# Substitutions in an antibody Fv modelled against a bacterial ester cyclase

Target, a bacterial ester cyclase: MERFTSEFLPTGDPALARKFISPDVVMHFGGGTQQGRDMYLGIVAANMKAFPDLKWTVEDMRAEGDTVAIRYTMTGTHEGPFAGVEATGRAIRAESMAFYRLAHGKIVEERAQLDMLSILQQMGAIPAP

Starting Fv: VH: EVQLVQSGPEVKKPGASIKVSCRASGYTFTGGLLTWVRQAPGQGLEWMGWIYPKFNIKNSAQKFQGRVTMTTDTSTSTAYMEVRSLRSDDTAVYYCARLRNVAASDNFQDYWGQGTLVTVSS VL: DIVMTQSPLSLPVTLGQPASISCRSSRGLVDDYGETYLNWFQQRPGQSPRRLIHNASNRLSGVPDRFSGSGSRTDFTLKISRVEAEDVGVYYCMQTLVDPLTFGQGTKVEIK

A model of the two together, with the target as the first chain:
């Protein structure tokens, strides 16, 4: 997993995706389930288009069996459409957590949560509490 | 053409409930904030709550918490607002509106429903 | 809760003359990014409201340039440089910085 976070996440490189991600990967992102490595790459590319300086910082990583849990800090500058919000130019900082299941050295399943409430508040899309 | 079309007017007795629908067309329903506002006859505007449909994130004014439920059905692009335990002072026109809170300056667009008159009388 | 106070509440005007509406908030409406969450709405008789101004001074698309917003922090003004017959209605200021979102009481603009 450390090579996935250090090599793939910063770039979204399709060649690195073949190395780390199963072609049949199942993704559970924010209330939806999606399948396939091409879909995974599309989501990553859309996020990097919205935040060209997107960075995922690993804060904690734990593994047991075939499962790895990671806590990230996500940072980026909002320069493209994201979550229904046009570019604001704002710097965004949010926490994310993900569980990865591995088989044959590849990610076959990811379940992730991103703090969308905080992101939408930082963008000004919803009022502060 | 972007539209928010609300359900028709209703007359209710005190203690009943009402569910107002707000159907969106012509824009991406899951993007942006959907806001509910009411206006009693001859009175000003009163915010009731908002919902962000894509993530089902929502909040309502404290005076309505406990008897107002806001929901969405993204497959039909429809928002619903239910008010329970109606009182005569709930008589109002109820509006749904897509109100952006912040956006790029040149793309800032709002959409309003036509309003739904709810009359609560014995 | 942020209290929004409008003045005057009734504003009779002569066609072609300027009109001015004040709105005061009980606290500052600026966030950490410099955005001012003060909005002006117009409600013509029998119609749904529409937003005229966001960010205190930014007109929405399609709003005539005779409408202008100004002010800072807690004190805001909506001006109509030359009132037209179609400008009759009730005008509301609204803050969208924090929940609960709050409106001013409204200012009824009429042609005298």
């Amino acid at each position: 997993m450390e090579r996935f976070t250090s090599e793939f996440l910063p770039t979204g490189d399709p060649a690195l995706a073949r190395k780390f991600i199963s072609p049949d990967v199942v993704m559970h992102f924010g209330g939806g389930t999606q399948q396939g490595r091409d879909m995974y790459l599309g989501i990553v590319a859309a996020n990097m288009k919205a935040f060209p300086d997107l960075k995922w910082t690993v804060e904690d990583m734990r593994a047991e069996g075939d499962t790895v849990a990671i806590r990230y800090t996500m940072t980026g500058t909002h320069e493209g459409p994201f979550a229904g919000v046009e570019a604001t130019g704002r710097a965004i900082r949010a926490e994310s957590m993900a569980f990865y299941r591995l088989a044959h050295g590849k990610i076959v399943e990811e379940r992730a949560q991103l703090d969308m409430l905080s992101i939408l508040q930082q963008m000004g899309a919803i009022p502060a509490p | 053409e972007v539209q928010l079309v609300q359900s028709g007017p209703e007359v209710k007795k005190p203690g009943a409930s009402i569910k107002v629908s707000c159907r969106a067309s012509g824009y991406t329903f899951t993007g942006g904030l959907l806001t509910w506002v009411r206006q009693a006859p001859g009175q000003g505007l009163e915010w009731m709550g908002w919902i962000y449909p894509k993530f089902n994130i929502k909040n309502s004014a404290q005076k309505f918490q406990g008897r107002v439920t806001m929901t969405t059905d993204t497959s039909t692009s429809t928002a619903y607002m239910e008010v329970r335990s109606l009182r005569s002072d709930d008589t109002a026109v109820y509006y749904c509106a897509r109100l952006r809170n912040v956006a790029a300056s040149d793309n800032f667009q709002d959409y309003w429903g036509q309003g739904t008159l709810v009359t609560v009388s014995s | 809760d942020i209290v929004m106070t409008q003045s005057p509440l009734s504003l009779p005007v002569t066609l072609g003359q300027p009109a001015s509406i004040s709105c005061r908030s009980s606290r500052g409406l600026v966030d950490d990014y410099g955005e001012t969450y003060l909005n002006w709405f117009q409600q013509r008789p029998g119609q749904s409201p529409r937003r005229l101004i966001h960010n205190a001074s930014n007109r929405l698309s399609g709003v005539p340039d005779r409408f202008s917003g100004s002010g800072s922090r807690t004190d805001f003004t909506l001006k109509i440089s030359r009132v037209e017959a179609e400008d009759v209605g009730v005008y509301y200021c609204m803050q969208t910085l924090v929940d609960p979102l709050t409106f001013g009481q409204g200012t009824k603009v009429e042609i005298k």

The site comprised a hydrophobic helix (Met116, Leu117, Leu120, Met123), the C-terminal loop after it (Gly124 to Pro129), a loop running from Ala83 to Thr88, and a short strand bearing Arg90. In the starting design, CDR-H2 covered the helix and Ile126, CDR-H3 hydrogen-bonded to both loops, CDR-L1 engaged Arg90, and CDR-L3 lay along Pro127 and Ala128.

All structures and effects on binding are a model's predictions, presumably reasonable, and none was measured. Antibody residues are marked VH or VL and numbered sequentially along each chain, and unmarked residues belong to the target. Each mutant was compared with the parent sequence, meaning the best design at that point.

## 1. Substitution in CDR-H2

VH Ile57Phe gave stronger predicted binding and became the parent sequence. The isoleucine had contacted Met116 and Leu117, whereas the phenylalanine also reached Leu120 and Ile126. VH Lys54 gained contact with Ala83, and VH Leu33 drew away from Ile126. The larger ring probably covered the hydrophobic helix face more completely.

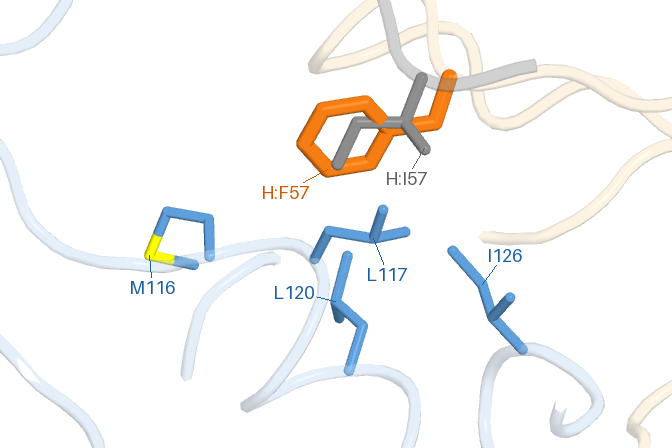
VH Ile57Phe with Met116, Leu117, Leu120 and Ile126, showing the old side chain in gray, the new one in orange and target residues in blue. Throughout, dashed lines are the polar contacts of just the one model drawn; the description keeps to bonds found in a majority of the models.

## 2. Substitution in CDR-H2

With VH Tyr52Met, predicted binding was far weaker, and the mutant was discarded. The tyrosine had hydrogen-bonded to the Ala83 backbone while resting against Leu120 and Ile126. The mutant could not be placed reliably on the target. Methionine is hydrophobic but lacks the ring and hydroxyl that presumably let one residue bridge these segments.

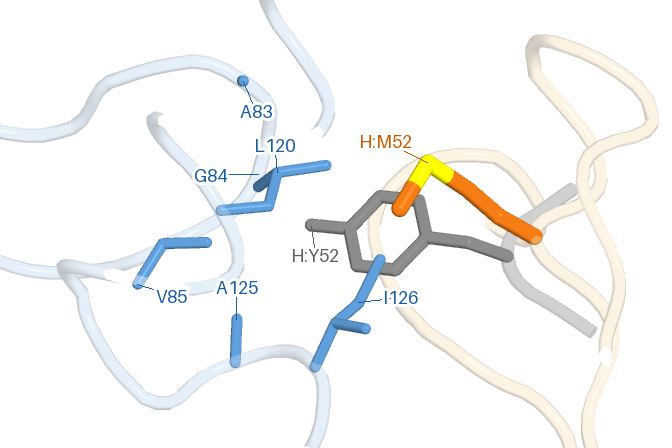
VH Tyr52Met laid onto the parent pose, with Ala83, Gly84, Val85, Leu120, Ala125 and Ile126.

## 3. Substitutions in CDR-H2 and CDR-H3

The mutant combining VH Lys54Gln and VH Asn101Arg was expected to be a stronger binder, and both were carried forward. VH Arg101 kept the asparagine's hydrogen bond to the Gly124 backbone, added one to the Ile126 backbone, and lay along Ala125 to Pro127. VH Gln54 only grazed Ala83, which the lysine had contacted more fully. VH Phe57 lost Ile126, and the bonds from VL Tyr33 to Ala91 and VL Leu97 to Ala128 disappeared. Arginine's reach may have suited the loop, but neither substitution was tested alone.

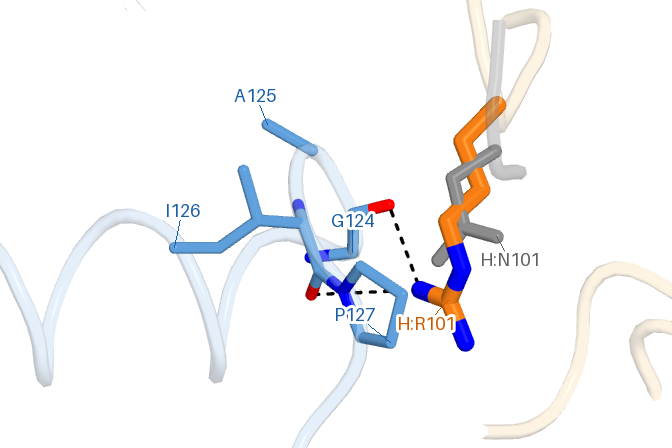
VH Asn101Arg with Gly124, Ala125, Ile126 and Pro127.

## 4. Substitutions in all VH loops and CDR-L1

VH Gly31Leu, VH Phe57Tyr, VH Arg101Asp and VL Asp31Glu together made predicted binding far weaker and were dropped. No dependable complex emerged, so the cause could not be assigned. Aspartate cannot donate hydrogen bonds to backbone carbonyls as arginine can, and tyrosine brought a hydroxyl to a hydrophobic patch. The other changes added bulk beside Gly84 and lengthened the salt-bridge partner of Arg90.

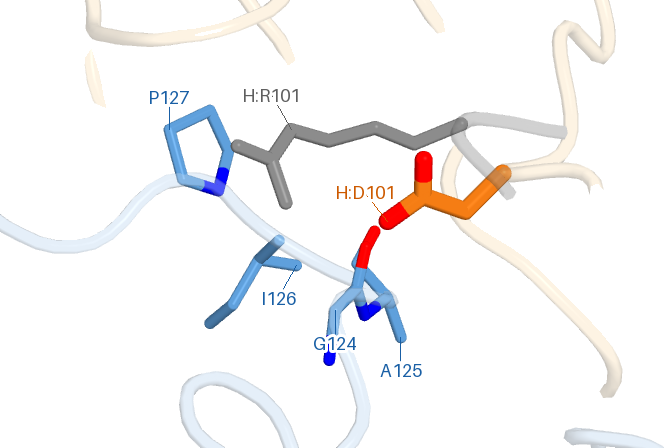
VH Arg101Asp laid onto the parent pose, with Gly124, Ala125, Ile126 and Pro127.

## 5. Substitution in CDR-L1

VL Tyr33Asn left predicted binding essentially unchanged, and the tyrosine was retained. Both side chains rested against Arg90, suggesting that this contact did not require an aromatic ring.

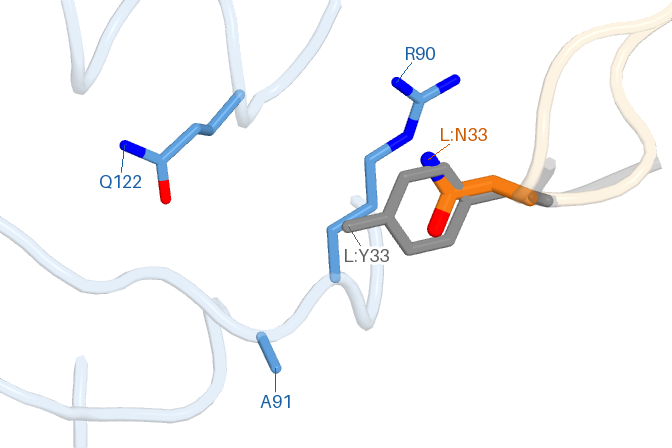
VL Tyr33Asn with Arg90, Ala91 and Gln122.

## 6. Substitutions in CDR-H1, CDR-H2, CDR-L1 and CDR-L3

A mutant carrying VH Leu33Phe, VH Gln54Tyr, VL Tyr37Asp and VL Asp99Ala was expected to be a far weaker binder and was rejected. Its position on the target was uncertain. The VH changes put rings where smaller residues had skimmed Ala125 and Ile126, and Ala83 and Gly84, respectively. The VL changes replaced a hydrogen-bond partner of Arg90 and a contact with Pro127. Crowding or lost contacts could each have contributed.

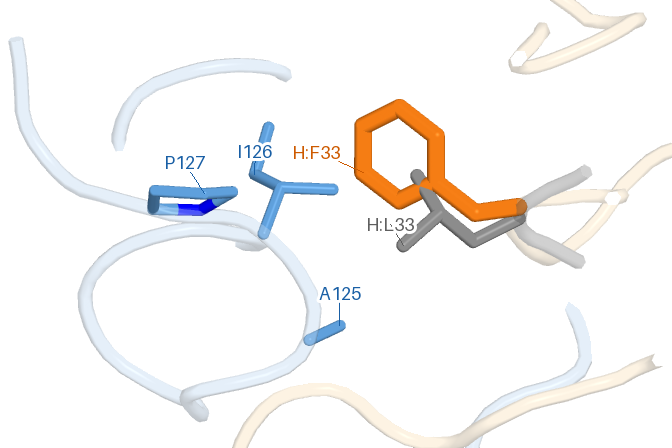
VH Leu33Phe with Ala125, Ile126 and Pro127.

## 7. Substitution in CDR-H2

VH Tyr52Asp resulted in far weaker predicted binding and was not kept. The aspartate lost the hydrogen bond to Ala83 and scarcely reached Leu120 and Ile126, while VL Asp99 lost contact with Pro127. A short, charged group was probably ill suited to these hydrophobic neighbours. Together with the methionine result, this pointed to a need for tyrosine's ring, its hydroxyl or both.

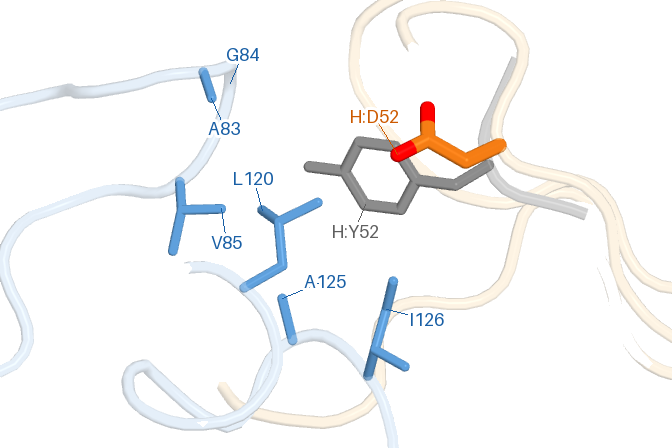
VH Tyr52Asp with Ala83, Gly84, Val85, Leu120, Ala125 and Ile126.

## 8. Substitution in CDR-H2

Predicted binding was weaker after the reversion VH Phe57Ile, so phenylalanine stayed. Isoleucine held Met116 and Leu117 but fell short of Leu120, and renewed contact between VH Leu33 and Ile126 evidently did not compensate. This mirrored the first mutant and supported the value of broad helix coverage.

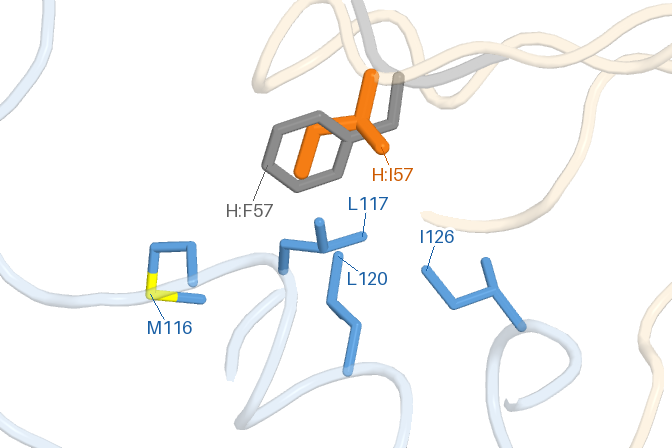
VH Phe57Ile with Met116, Leu117, Leu120 and Ile126.

## 9. Substitution in CDR-H3

VH Arg101Gln made no appreciable difference to predicted binding, and the parent sequence stood. Glutamine contacted Ala125 and Pro127 but lacked the arginine's backbone hydrogen bonds. Meanwhile, VH Leu33 regained Ile126, and the bonds from VL Tyr33 to Ala91 and VL Leu97 to Ala128 returned. These changes may have offset each other, and a positive charge appeared dispensable.

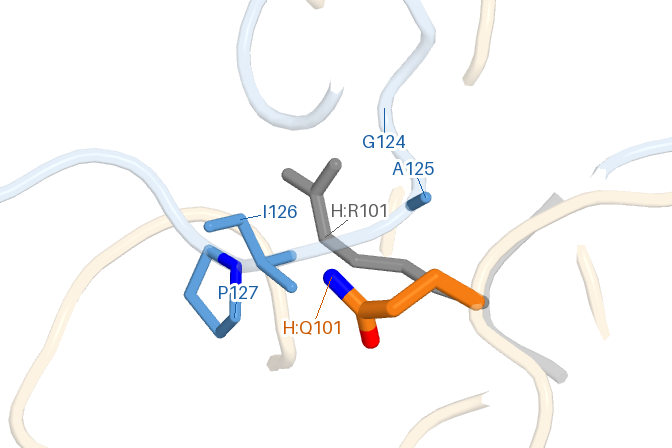
VH Arg101Gln with Gly124, Ala125, Ile126 and Pro127.

## 10. Substitution in CDR-L1

VL Tyr37Trp was expected to be a stronger binder and became the parent sequence. The tyrosine's hydrogen bond to Arg90 gave way to contact between the indole and Gly124. VH Leu33, VH Gln54 and VH Val102 gained contacts with Ile126, Ala83 and Val85, respectively, although VH Arg101 lost its bond to Ile126. Glycine leaves the backbone exposed, which plausibly suited a broad, flat ring.

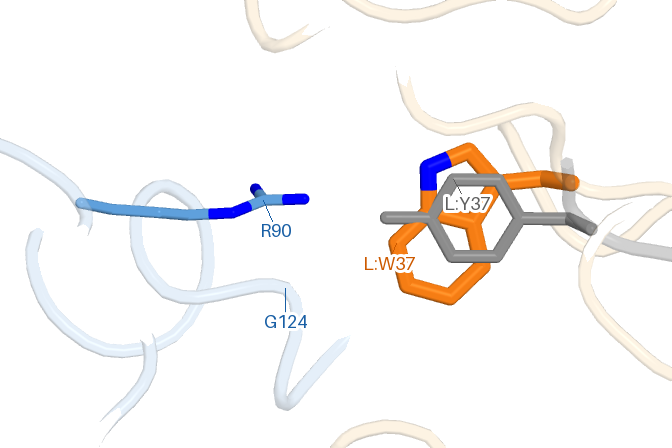
VL Tyr37Trp with Arg90 and Gly124.

## 11. Substitutions in CDR-H2, CDR-H3 and CDR-L1

Combining VH Phe57Met, VH Ala104Thr, VL Asp31Gln and VL Tyr33Asp gave far weaker predicted binding, and none was adopted. The methionine preserved the helix contacts, and the threonine remained peripheral, near Glu86. The salt bridge to Arg90 moved from VL position 31 to VL Asp33, and the tyrosine's bond to Ala91 was lost. Contacts from VH Trp50 to Pro127, VH Gln54 to Ala83 and VH Val102 to Val85 also lapsed. Relocating the charge may have shifted the interface, but no substitution was isolated.

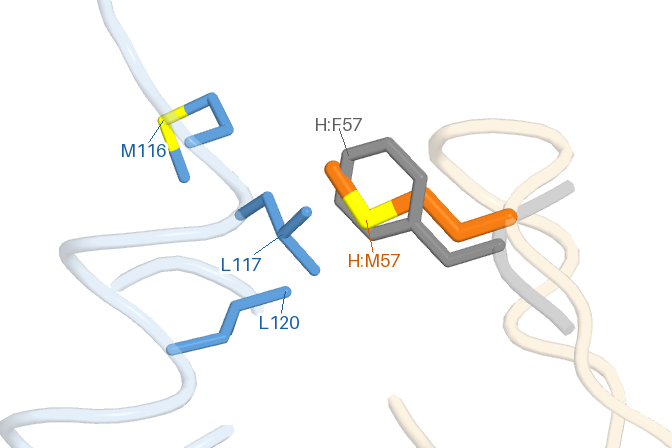
VH Phe57Met with Met116, Leu117 and Leu120.

## 12. Substitutions in CDR-H2, CDR-H3, CDR-L1 and CDR-L3

The mutant with VH Trp50Leu, VH Val102Leu, VL Asp31Ser and VL Leu97Phe was expected to be a far weaker binder and was set aside. It yielded no trustworthy binding geometry. It removed the indole covering Ile126 and Pro127 and the charge paired with Arg90, both plausible costs. It also enlarged the valine nestled among Val85, Thr88 and Gly124, and the leucine whose backbone bonded to Ala128.

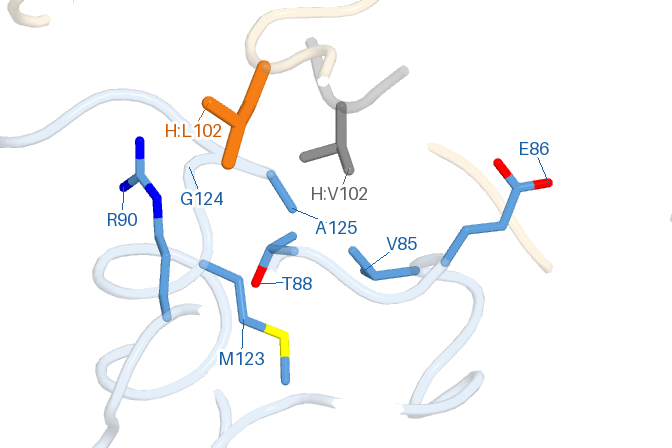
VH Val102Leu laid onto the parent pose, with Val85, Glu86, Thr88, Arg90, Met123, Gly124 and Ala125.

## 13. Substitutions in CDR-H2 and CDR-L3

With VH Phe57Ile and VL Asp99Thr, predicted binding was far weaker, and the parent sequence was retained. The isoleucine held only Leu117. The threonine lost the aspartate's backbone bond to Ala128 and merely brushed Pro127, while VH Tyr52 lost Ile126. The decline exceeded that of VH Phe57Ile alone, hinting at an added cost from threonine, although the parent sequences differed.

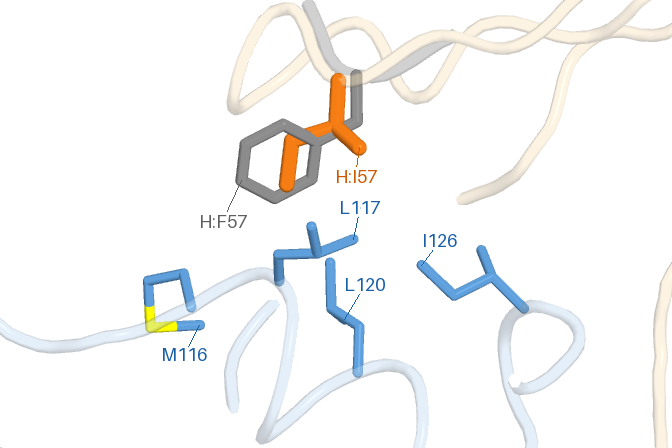
VH Phe57Ile with Met116, Leu117, Leu120 and Ile126.

## 14. Substitutions in CDR-H2 and CDR-L3

Pairing VH Phe57Ile with VL Val98Thr gave weaker predicted binding, and neither was kept. Isoleucine again missed Leu120. The threonine hydrogen-bonded to the Ala128 backbone, which valine had only skimmed, but VL Asp99 lost its own bond there. VL Trp37 left Gly124, and VH Val102 left Val85. The new bond apparently could not offset these losses.

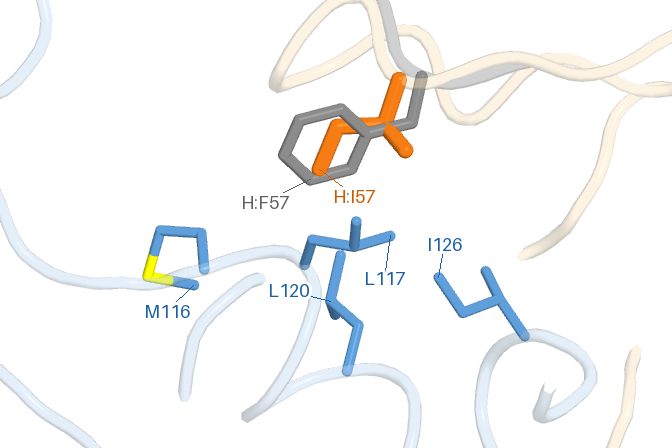
VH Phe57Ile with Met116, Leu117, Leu120 and Ile126.

## 15. Substitution in CDR-H3

Predicted binding was about the same with VH Arg100Gly, which was not adopted at this step. The arginine had formed a salt bridge with Glu86, whereas glycine made no lasting contact. VL Val98 gained contact with Ala128. Either the salt bridge contributed little or this gain balanced its loss.

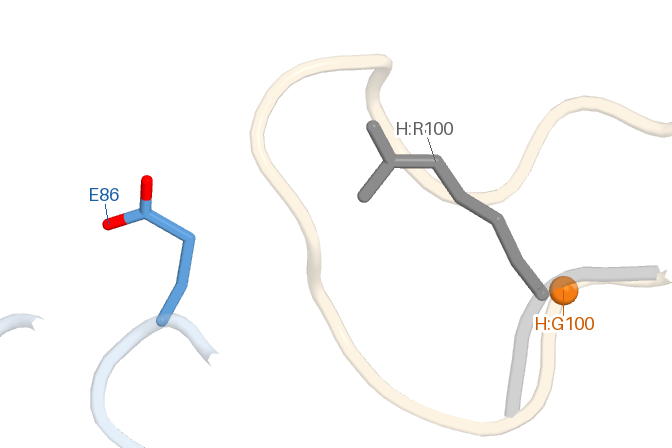
VH Arg100Gly with Glu86.

## 16. Substitutions in CDR-H1, CDR-H3 and CDR-L3

The mutant bearing VH Gly31Val, VH Arg100Gly, VH Ala103Glu and VL Leu97Phe was expected to be a stronger binder, and all four were kept. The valine settled against Gly84, which glycine had hardly reached. The Glu86 salt bridge was lost, VH position 103 still made no stable contact, and VL Phe97 preserved the backbone bond to Ala128. VH Phe57 regained Ile126, VH Leu33 shifted to Pro127, and VL Val98 met Ala128, while VH Tyr52 and VH Gln54 lost their interactions with Ala83. Since VH Arg100Gly alone had been neutral, the gain probably involved the other substitutions, but the contacts did not establish which.

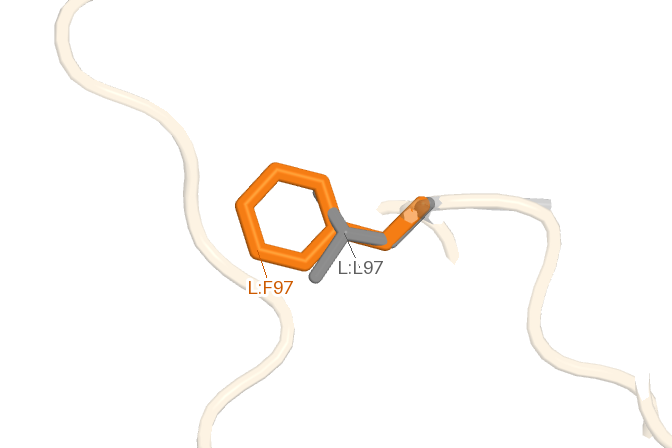
VL Leu97Phe, with no target residue close enough to be drawn.

## Final design and preferences of the site

The best design overall was mutant 16: VH: EVQLVQSGPEVKKPGASIKVSCRASGYTFTVGLLTWVRQAPGQGLEWMGWIYPQFNFKNSAQKFQGRVTMTTDTSTSTAYMEVRSLRSDDTAVYYCARLGRVEASDNFQDYWGQGTLVTVSS VL: DIVMTQSPLSLPVTLGQPASISCRSSRGLVDDYGETWLNWFQQRPGQSPRRLIHNASNRLSGVPDRFSGSGSRTDFTLKISRVEAEDVGVYYCMQTFVDPLTFGQGTKVEIK

It carried VH Gly31Val, Lys54Gln, Ile57Phe, Arg100Gly, Asn101Arg and Ala103Glu, with VL Tyr37Trp and Leu97Phe. Its interface was modelled with confidence, and its predicted binding was far stronger than that of the starting design.

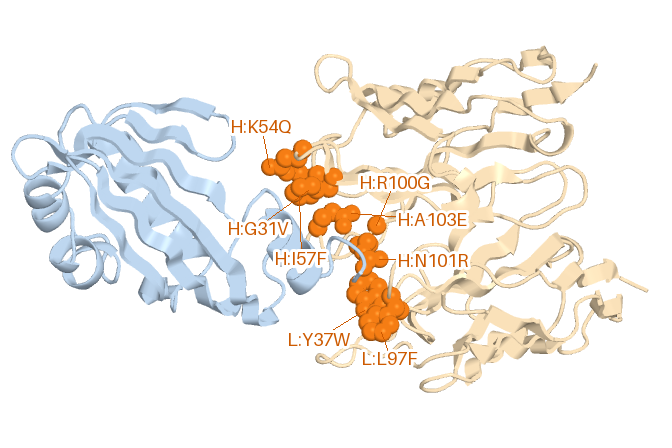
The final complex, with the target in pale blue, the Fv in pale orange and side chains differing from the start as orange spheres.

The predictions favored aromatic coverage of Met116, Leu117, Leu120 and Ile126. The clearest preferences were for tyrosine at VH 52 and phenylalanine at VH 57, flanked by VH Trp50 and VH Phe55, and for tryptophan at VL 37 against Gly124. The best design also retained the salt bridge from VL Asp31 to Arg90 and the backbone bonds from VL 97 and 99 to Ala128, although these positions were varied only in combination. VH 101 accepted either long polar residue tried, arginine or glutamine, while VL 33 tolerated asparagine and VH 100 tolerated glycine.

The predictions argued against methionine or aspartate at VH 52 and isoleucine at VH 57. Less conclusively, they disfavored combinations that replaced VH Trp50, VL Asp31 or VL Asp99, or put an acid at VH 101. Overall, they favored close coverage of the hydrophobic helix and adjoining loop over additional side-chain hydrogen bonds or salt bridges.